A tryptophan on a β-strand, offering both an aromatic surface and hydrogen bonds, was the most distinctive residue of the binding site. It belonged to a YwqK family antitoxin from a Marinimicrobia bacterium, possibly represented here by a single domain, and the binder was a nanobody (VHH). All structures and outcomes below came from computation, and no affinity was measured.

Target sequence: MTVQKFVRENQYDGIIKVHYSDSQLKSMRKYSNGKKYGKHEGWWPNGNKRYTYYFKEDQSVGQHFQWHSNGQLFSLKNFKNGLESGEQKAWDQNGNLMYKYIYHDGRKYGIQGSVVCNGMNELAEQN

Starting nanobody: QVQLVESGGGLVQPGRSLRLSCAASGYTIDPFILAWYRQAPGKQRELVASINSAGRTNYADSVKGRFTISRDNGKNTVYLQMNSLKPEDTAVYYCNVGLNEYWGQGTQVTVSS

The predicted pose of the binder on its target:
């Protein structure tokens, strides 16, 4: 049974923690009435932050962060009512800006930087 | 508009302490790696200390045990506590956010008798 199925079927209220071996925290996810709610955090095995997401009733809200395993910020995305809104930025693991775009009323503007490697980024950008 | 303002530098005698501060405005430092670099005349800029968003730190061997980097995300500020200062610590100290993203203008630290 997946975490998502458990949460939905039981209308779960609370925090679900997942660990790597040796009691290292891998993720901490918050739910209210079976829906994603509040702050969701994940960590790499080395203890560096991997992601921080915010939800309200399963919808992405606020600022979402993802990090490279070396601790450098990988992405900063802004959401409003489940949709990308405002400035979205991504950096390589050396801190060089790869791209920046502005999302307004569902449309992208001002794309900057190099091509995104979807295969490598897909795990880091999951929300 | 993004700004980084360093403060706390000056002239001090060997063995004394200084605390550097770097206040950011126009963005939050919370998700970024923060660092202090220094550059002495005629030398390359070198990493002194860094602290990531999880609070993990790294230090140059020459400053381990003497310097402490810290962050106060609520004040949008990074600090460098420099104890037991030596003449070889004389340099311009720069704060850095996001590795290659933002740099301060620098503050002079001079350690001399």
């Amino acid at each position: 049974m997946t975490v998502q199925k458990f949460v939905r079927e039981n209308q779960y209220d609370g925090i679900i923690k997942v660990h790597y071996s040796d009691s290292q925290l891998k993720s901490m996810r918050k739910y209210s009435n079976g829906k994603k709610y509040g702050k969701h955090e994940g960590w790499w095995p080395n203890g560096n932050k991997r992601y921080t997401y915010y939800f309200k009733e399963d919808q992405s809200v606020g600022q979402h962060f993802q990090w490279h395993s070396n601790g450098q910020l990988f992405s900063l995305k802004n959401f409003k009512n489940g949709l990308e809104s405002g400035e979205q930025k991504a950096w390589d693991q050396n801190g060089n800006l790869m791209y920046k775009y502005i999302y307004h009323d569902g449309r992208k503007y001002g794309i900057q930087g190099s091509v995104v490697c979807n295969g490598m980024n897909e795990l880091a950008e999951q929300n | 508009q993004v700004q980084l303002v360093e403060s706390g530098g000056g002239l001090v005698q060997p063995g004394r302490s200084l605390r550097l501060s770097c206040a950011a405005s126009g963005y939050t430092i919370d998700p970024f790696i923060l660092a202090w670099y220094r550059q002495a005349p005629g030398k390359q800029r070198e990493l002194v200390a860094s602290i990531n968003s999880a609070g993990r730190t790294n230090y140059a061997d020459s400053v381990k045990g003497r310097f402490t980097i810290s962050r106060d995300n609520g004040k949008n500020t990074v600090y460098l506590q420099m104890n037991s200062l030596k003449p070889e610590d004389t340099a311009v100290y720069y704060c850095n956010v996001g590795l290659n993203e933002y740099w301060g203008q620098g503050t002079q630290v001079t350690v001399s008798s």

Residues were numbered sequentially along each chain, without an antibody numbering scheme. In the starting model, that tryptophan, Trp67, met the nanobody's CDR1 and CDR2 loops. CDR1 also lay against target Phe65, Leu73 and Trp91, CDR2 reached the loop around Asn48, and CDR3 met Gln72 and the stretch from Lys89 to Asn96. Each round introduced mutations into the best design so far, called the template, and was judged against it.

## Round 1: P31T+F32Y+E101Q

P31T+F32Y+E101Q ranked far worse than the starting template. In CDR1, Pro31 had rested against target Phe65, Trp67 and Leu73, and Phe32 against Leu73 and Trp91, while Glu101 in CDR3 had formed a salt bridge with target Lys89. The variant could not be placed reliably. Adding hydroxyls to a hydrophobic patch and removing the charge were both plausible costs, but their effects were inseparable.

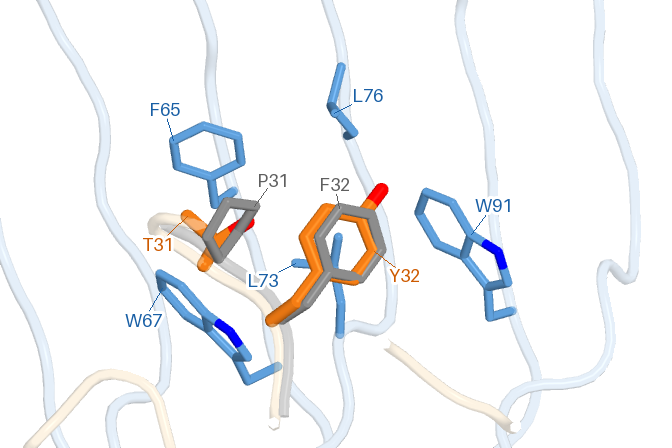
P31T and F32Y overlaid on the template's pose near target Phe65, Trp67, Leu73 and Trp91, with old side chains gray, new ones orange and target residues blue. Each close-up shows one of several predicted models, with close polar atoms joined by dashes; the discussion ignores those that don't recur across predictions.

## Round 2: F32T

F32T alone was predicted to be strongly deleterious. It replaced the ring that had covered target Leu73 and Trp91 with a short, partly polar side chain, and no dependable binding mode emerged. Threonine probably could not fill the space between these hydrophobic residues.

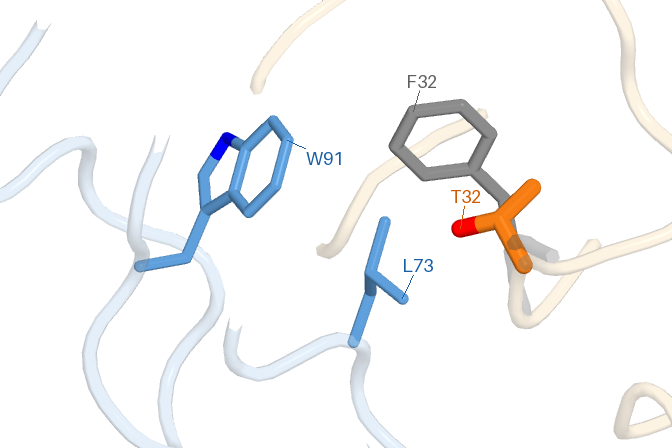
F32T superimposed on the template's pose, beside target Leu73 and Trp91.

## Round 3: E101D

With E101D, predicted binding was much weaker. Binder Glu101 had paired with target Lys89 and hydrogen-bonded to Trp91, whereas the variant's position on the target was uncertain. Because aspartate kept the charge but was one methylene shorter, the result suggested that reach mattered at this position.

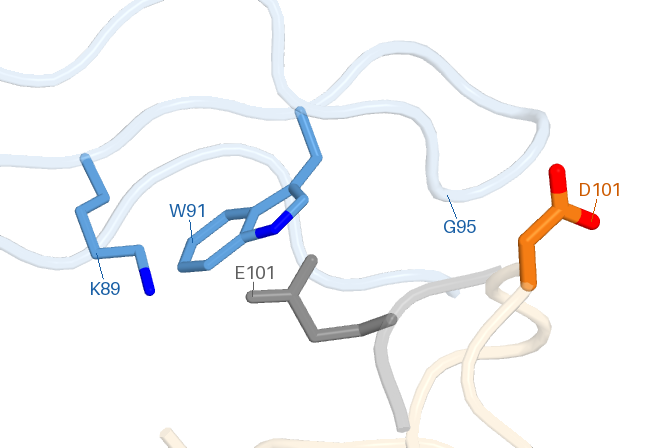
E101D in the template's pose, with target Lys89, Trp91 and Gly95.

## Round 4: P31T+I33H+L99R

The combination P31T+I33H+L99R ranked far worse. Besides Pro31 on the aromatic patch, it changed Ile33 in CDR1, which had lain against target Gly71 and Gln72, and Leu99 in CDR3, which had met Gln72 and Asn94. No trustworthy complex resulted. Exchanging nonpolar side chains for polar or charged ones may have spoiled the packing, though no single mutation could be blamed.

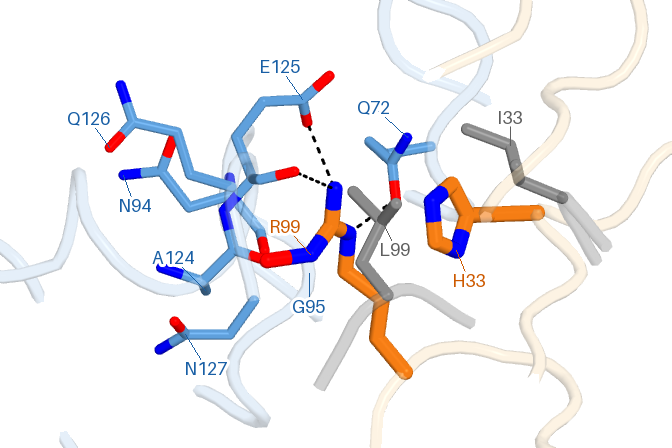
L99R and I33H, shown with target Gln72, Asn94, Gly95 and Ala124 to Asn127.

## Round 5: N52R

N52R made predicted binding much weaker. In CDR2, Asn52 had hydrogen-bonded to target Asn48, and with arginine the nanobody had no well-defined placement. The long, charged side chain may have been difficult to accommodate between the target loops carrying Asn48 and Gly71.

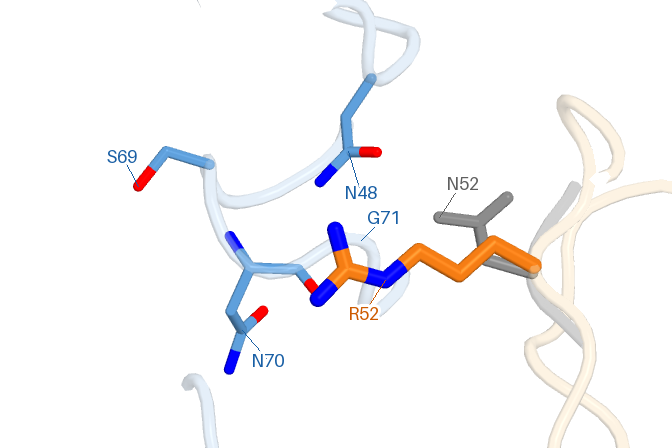
N52R overlaid on the template's pose, near target Asn48, Ser69, Asn70 and Gly71.

## Round 6: F32W

F32W ranked worse than the template. The penalty was smaller than with threonine, but the modelled complex was too uncertain to show whether packing against target Leu73 and Trp91 survived. An aromatic ring may have preserved part of phenylalanine's role, with the larger indole fitting less well.

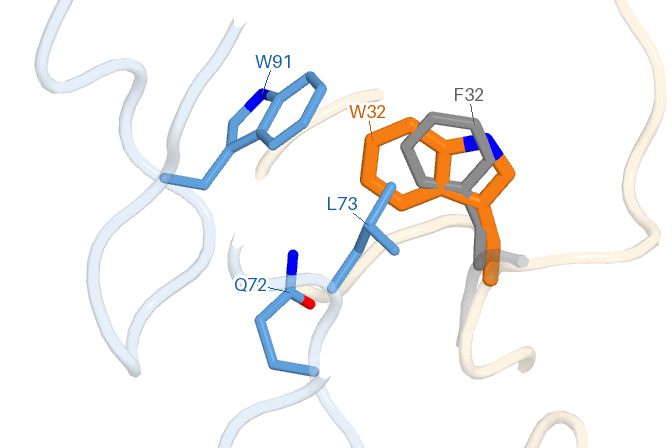
F32W with target Gln72, Leu73 and Trp91.

## Round 7: P31M+L99Y+Y102L

P31M+L99Y+Y102L was predicted to be highly deleterious. Binder Pro31 and Leu99 had both been packed against the target, while Tyr102 in CDR3 had only grazed Lys89. The variant gave no reliable contacts to compare. Loss of proline's rigidity or added bulk at position 99 could have contributed, as could an indirect effect of Y102L.

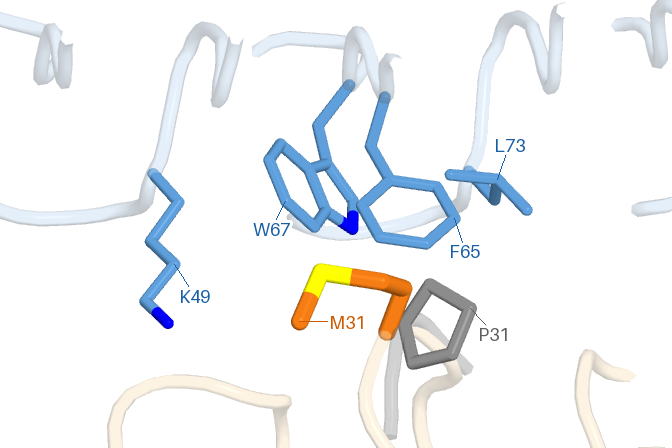
P31M placed in the template's pose, among target Lys49, Phe65, Trp67 and Leu73.

## Round 8: R56H

R56H was predicted to be beneficial, and the variant became the template. Arg56 in CDR2 had hydrogen-bonded to target Asn48 and to the backbone of Asn46. Histidine gave up the Asn46 bond, kept one to Asn48 and settled against Gly47 and Asn48. A compact ring lying along this loop apparently suited it better than a long, flexible side chain.

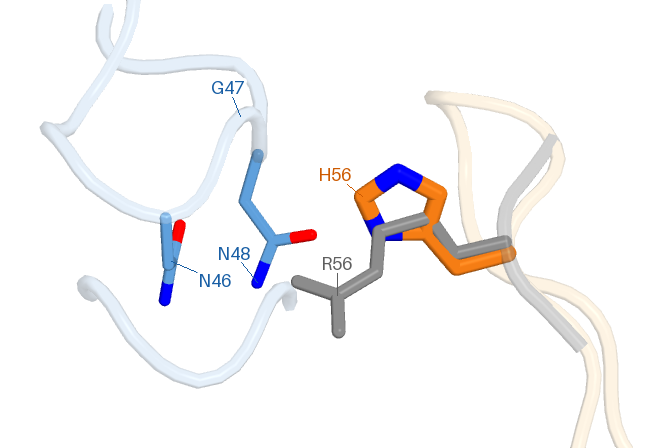
R56H beside target Asn46, Gly47 and Asn48.

## Round 9: T28S+S53V+L99I

T28S+S53V+L99I ranked far worse than the new template. Binder Ser53 in CDR2 had both touched and hydrogen-bonded to target Trp67; valine lay against Trp67 and Lys49 without that bond. Position 28 in CDR1 lost a marginal contact with target Gln63, while Ile99 kept leucine's partners, Gln72, Asn94 and Gly95. Elsewhere, binder Pro31 lost its packing against Trp67, and Ile33 against Gly71. These losses suggested a shift in how CDR1 was seated, without identifying the mutation responsible.

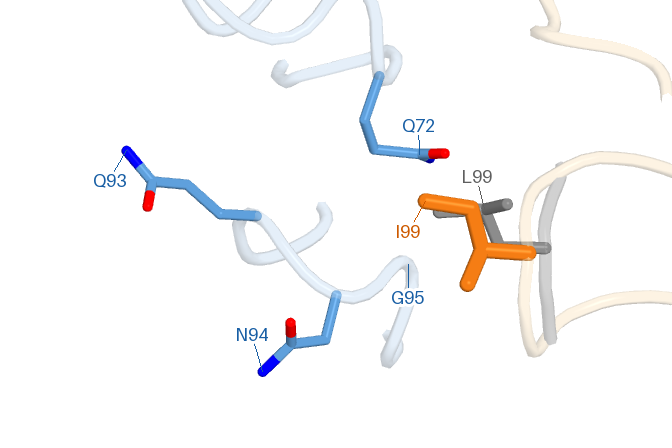
L99I with target Gln72, Gln93, Asn94 and Gly95.

## Round 10: N52V

Predicted binding was weaker with N52V. The hydrogen bond from binder Asn52 to target Asn48 gave way to packing between valine and Gly71. At the same time, binder Ile33 lost its own contact with Gly71, and Ser53 its hydrogen bond to Trp67. In this template, the new packing seemed insufficient to repay those losses.

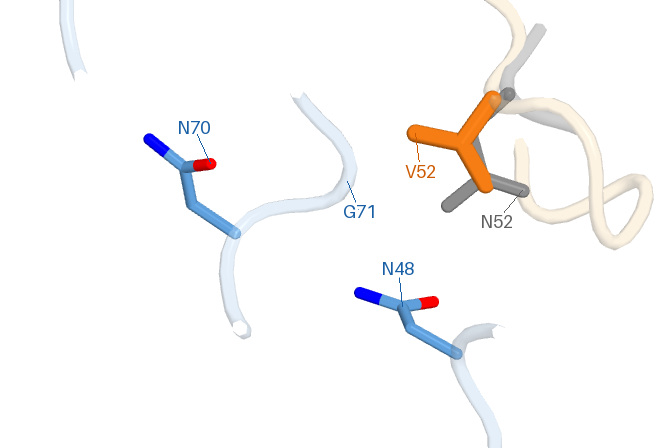
N52V near target Asn48, Asn70 and Gly71.

## Round 11: F32L+S53R+L99Y

F32L+S53R+L99Y ranked far worse. It removed the ring facing target Leu73 and Trp91, put a long cation in place of the serine beside Trp67, and enlarged the side chain against Gln72, Asn94 and Gly95. With all three CDRs altered and no credible docking arrangement, the penalty could not be apportioned.

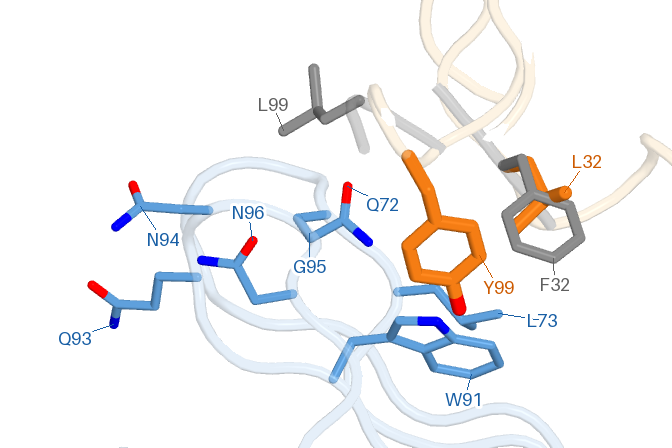
L99Y and F32L superimposed on the template's pose, with target Gln72, Leu73, Trp91 and Asn94.

## Round 12: N52V+A54N+G98S

N52V+A54N+G98S ranked better, and all three mutations were carried forward. Binder Val52 again traded the Asn48 hydrogen bond for contact with target Gly71. In CDR2, Ala54 had only brushed target Gly47, Asn48 and Lys49, whereas Asn54 hydrogen-bonded to the Gly47 backbone and leaned against Lys49. In CDR3, Gly98 had scarcely reached target Gln72 and Gly95, whereas Ser98 hydrogen-bonded to Gln72.

Binder Asn100 also gained packing and a backbone-to-backbone hydrogen bond with target Asn94, although Trp67 lost its packing with Pro31 and its hydrogen bond with Ser53. Since N52V alone had ranked worse, the gain probably depended on A54N, G98S or both, each of which turned a marginal contact into a polar one.

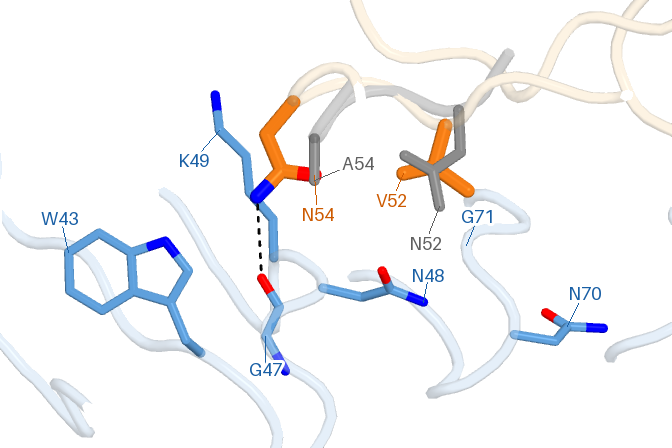
A54N and N52V with target Trp43, Gly47, Asn48, Lys49 and Gly71.

## Round 13: P31Y

P31Y was predicted to be strongly deleterious. In the template, binder Pro31 sat against target Phe65 and Leu73 and made a backbone hydrogen bond to Trp67. The tyrosine variant could not be positioned with confidence. Despite the aromatic surroundings, the site appeared to favor proline's compact shape or its restraint of the CDR1 backbone.

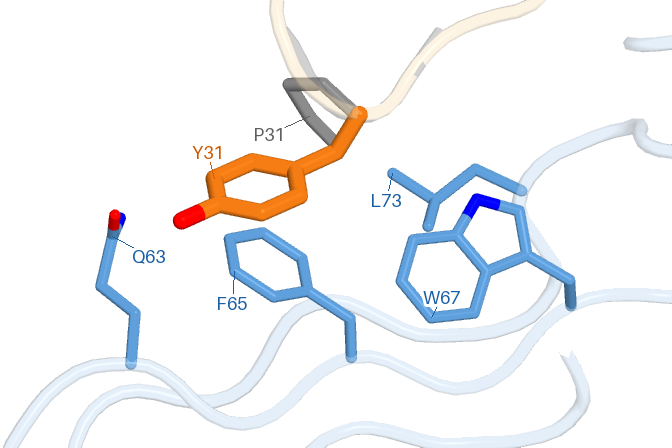
P31Y overlaid on the template's pose, near target Gln63, Phe65, Trp67 and Leu73.

## Round 14: L99I

With L99I alone, predicted binding was stronger, and the mutation joined the template. Isoleucine lay against target Gln72 and Asn94 just as leucine had, so the contacts did not explain the gain. The result cast suspicion on S53V or T28S in round 9, although the template had changed in between.

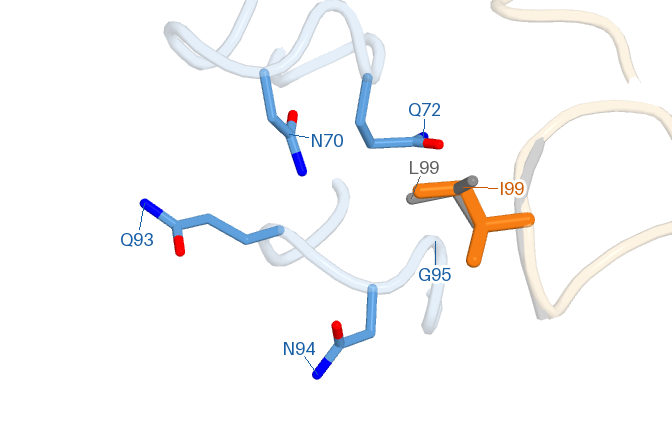
L99I among target Asn70, Gln72, Gln93, Asn94 and Gly95.

## Round 15: P31L+S53W+S98T

P31L+S53W+S98T ranked far worse. Each mutation enlarged a small binder residue: Pro31 against target Phe65 and Leu73, Ser53 against Trp67, and Ser98 at its hydrogen bond to Gln72. The model offered no reliable arrangement for the variant. Crowding was a reasonable explanation, but it could not be traced to one position.

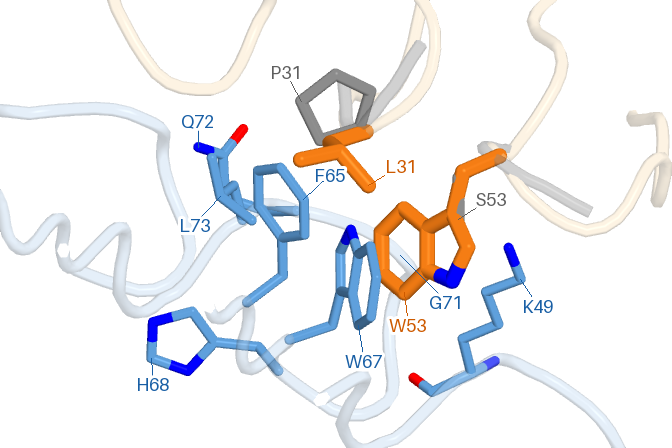
P31L and S53W in the template's pose, with target Lys49, Phe65, Trp67 and Leu73.

## Round 16: S53I+N100Y+E101S

Predicted binding was much weaker after S53I+N100Y+E101S. Binder Asn100 had hydrogen-bonded to target Asn96 and the Asn94 backbone, Glu101 had engaged Lys89 and Trp91, and Ser53 had touched Trp67. The variant's binding mode was unresolved. Disruption of the polar CDR3 network was a likely cost, although the bulkier residue at position 53 may have added to it.

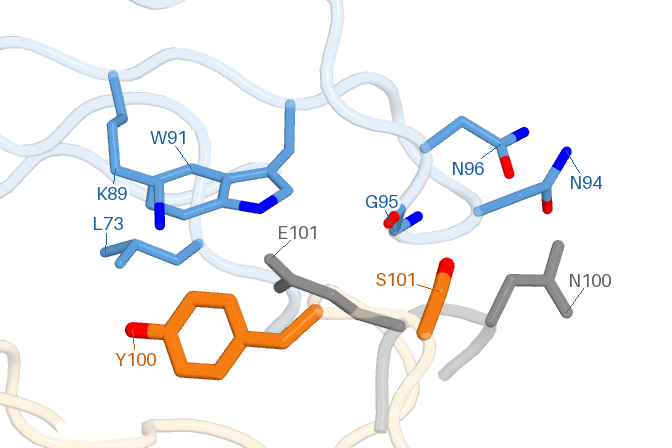
N100Y and E101S superimposed on the template's pose, beside target Lys89, Trp91, Asn94 and Asn96.

## Round 17: F32M

F32M was predicted to be highly deleterious. Methionine kept a hydrophobic side chain where phenylalanine had met target Leu73 and Trp91, yet no convincing complex was obtained. A flexible chain was presumably a poor substitute for a flat, rigid ring.

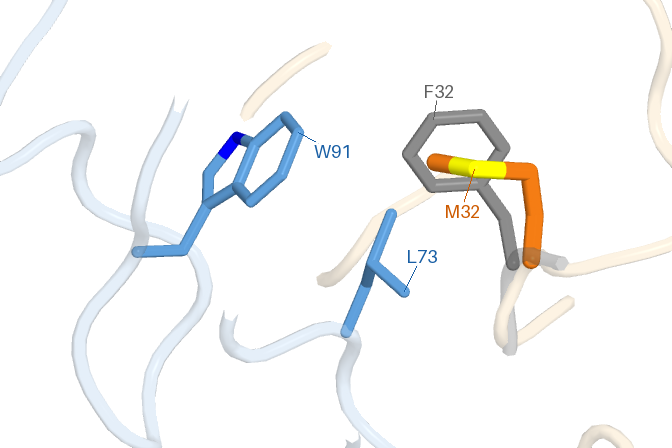
F32M overlaid on the template's pose, next to target Leu73 and Trp91.

## Round 18: F32L

F32L on its own ranked far worse. Leucine, too, left the nanobody without a dependable placement against target Leu73 and Trp91. Among the single mutations at this position, threonine, methionine and leucine carried large penalties and tryptophan a smaller one. Although the templates differed, this pattern suggested a preference for an aromatic ring of phenylalanine's size.

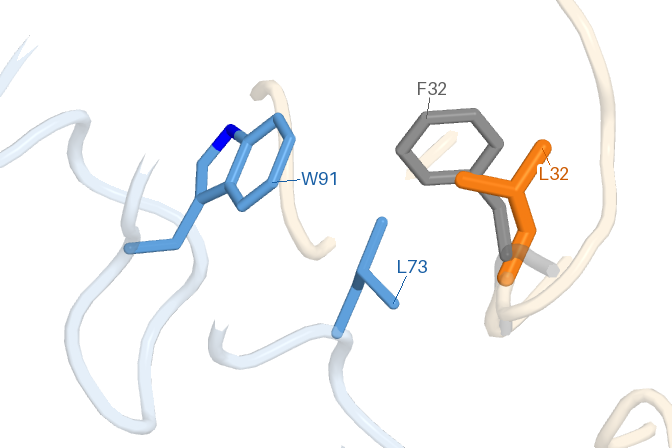
F32L placed in the template's pose, with target Leu73 and Trp91.

## Round 19: N54F

N54F made predicted binding much weaker. Binder Asn54 had hydrogen-bonded to the backbone of target Gly47 and rested against Lys49, while the variant's contacts were too uncertain to interpret. The phenyl side chain could not make such a bond and may also have been too bulky for this loop.

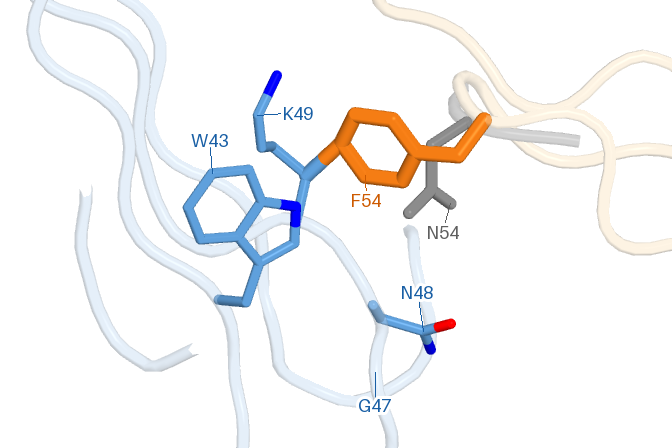
N54F with target Trp43, Gly47, Asn48 and Lys49.

## The resulting design and the target's preferences

The best design was the template established in round 14. It carried N52V+A54N+R56H+G98S+L99I, ranked far better than the starting nanobody and had a confidently predicted interface.

Final nanobody: QVQLVESGGGLVQPGRSLRLSCAASGYTIDPFILAWYRQAPGKQRELVASIVSNGHTNYADSVKGRFTISRDNGKNTVYLQMNSLKPEDTAVYYCNVSINEYWGQGTQVTVSS

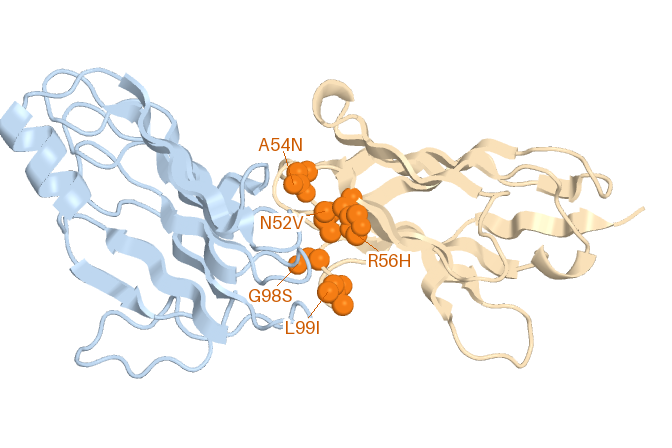
The whole final complex, with the target pale blue, the binder pale orange and side chains that differ from the start shown as orange spheres.

The predictions favored a closely fitted hydrophobic center in CDR1, with binder Pro31 against target Phe65 and Leu73 and Phe32 against Leu73 and Trp91. Ile33 lay alongside on target Gly71 and Gln72, though it was never tested alone. In CDR3, they favored a full-length glutamate at 101 for target Lys89 and Trp91, and isoleucine over leucine at 99. Binder Ser98 and Asn100 supplied hydrogen bonds to target Gln72 and the Asn94 loop, respectively, but were changed only in combinations.

In CDR2, the preference was for compact residues: asparagine at 54 for the backbone of target Gly47, and histidine over arginine at 56, although His56 was not among the final model's main contacts. Valine at 52 was favored only in company with A54N and G98S. Serine remained at 53 beside target Trp67, since every combination that replaced it ranked far worse. The predictions argued against replacing Pro31 or Phe32, shortening Glu101, or placing bulky side chains at 52 and 54. They favored keeping the central packing and adding modestly sized side chains that fitted the surrounding loops.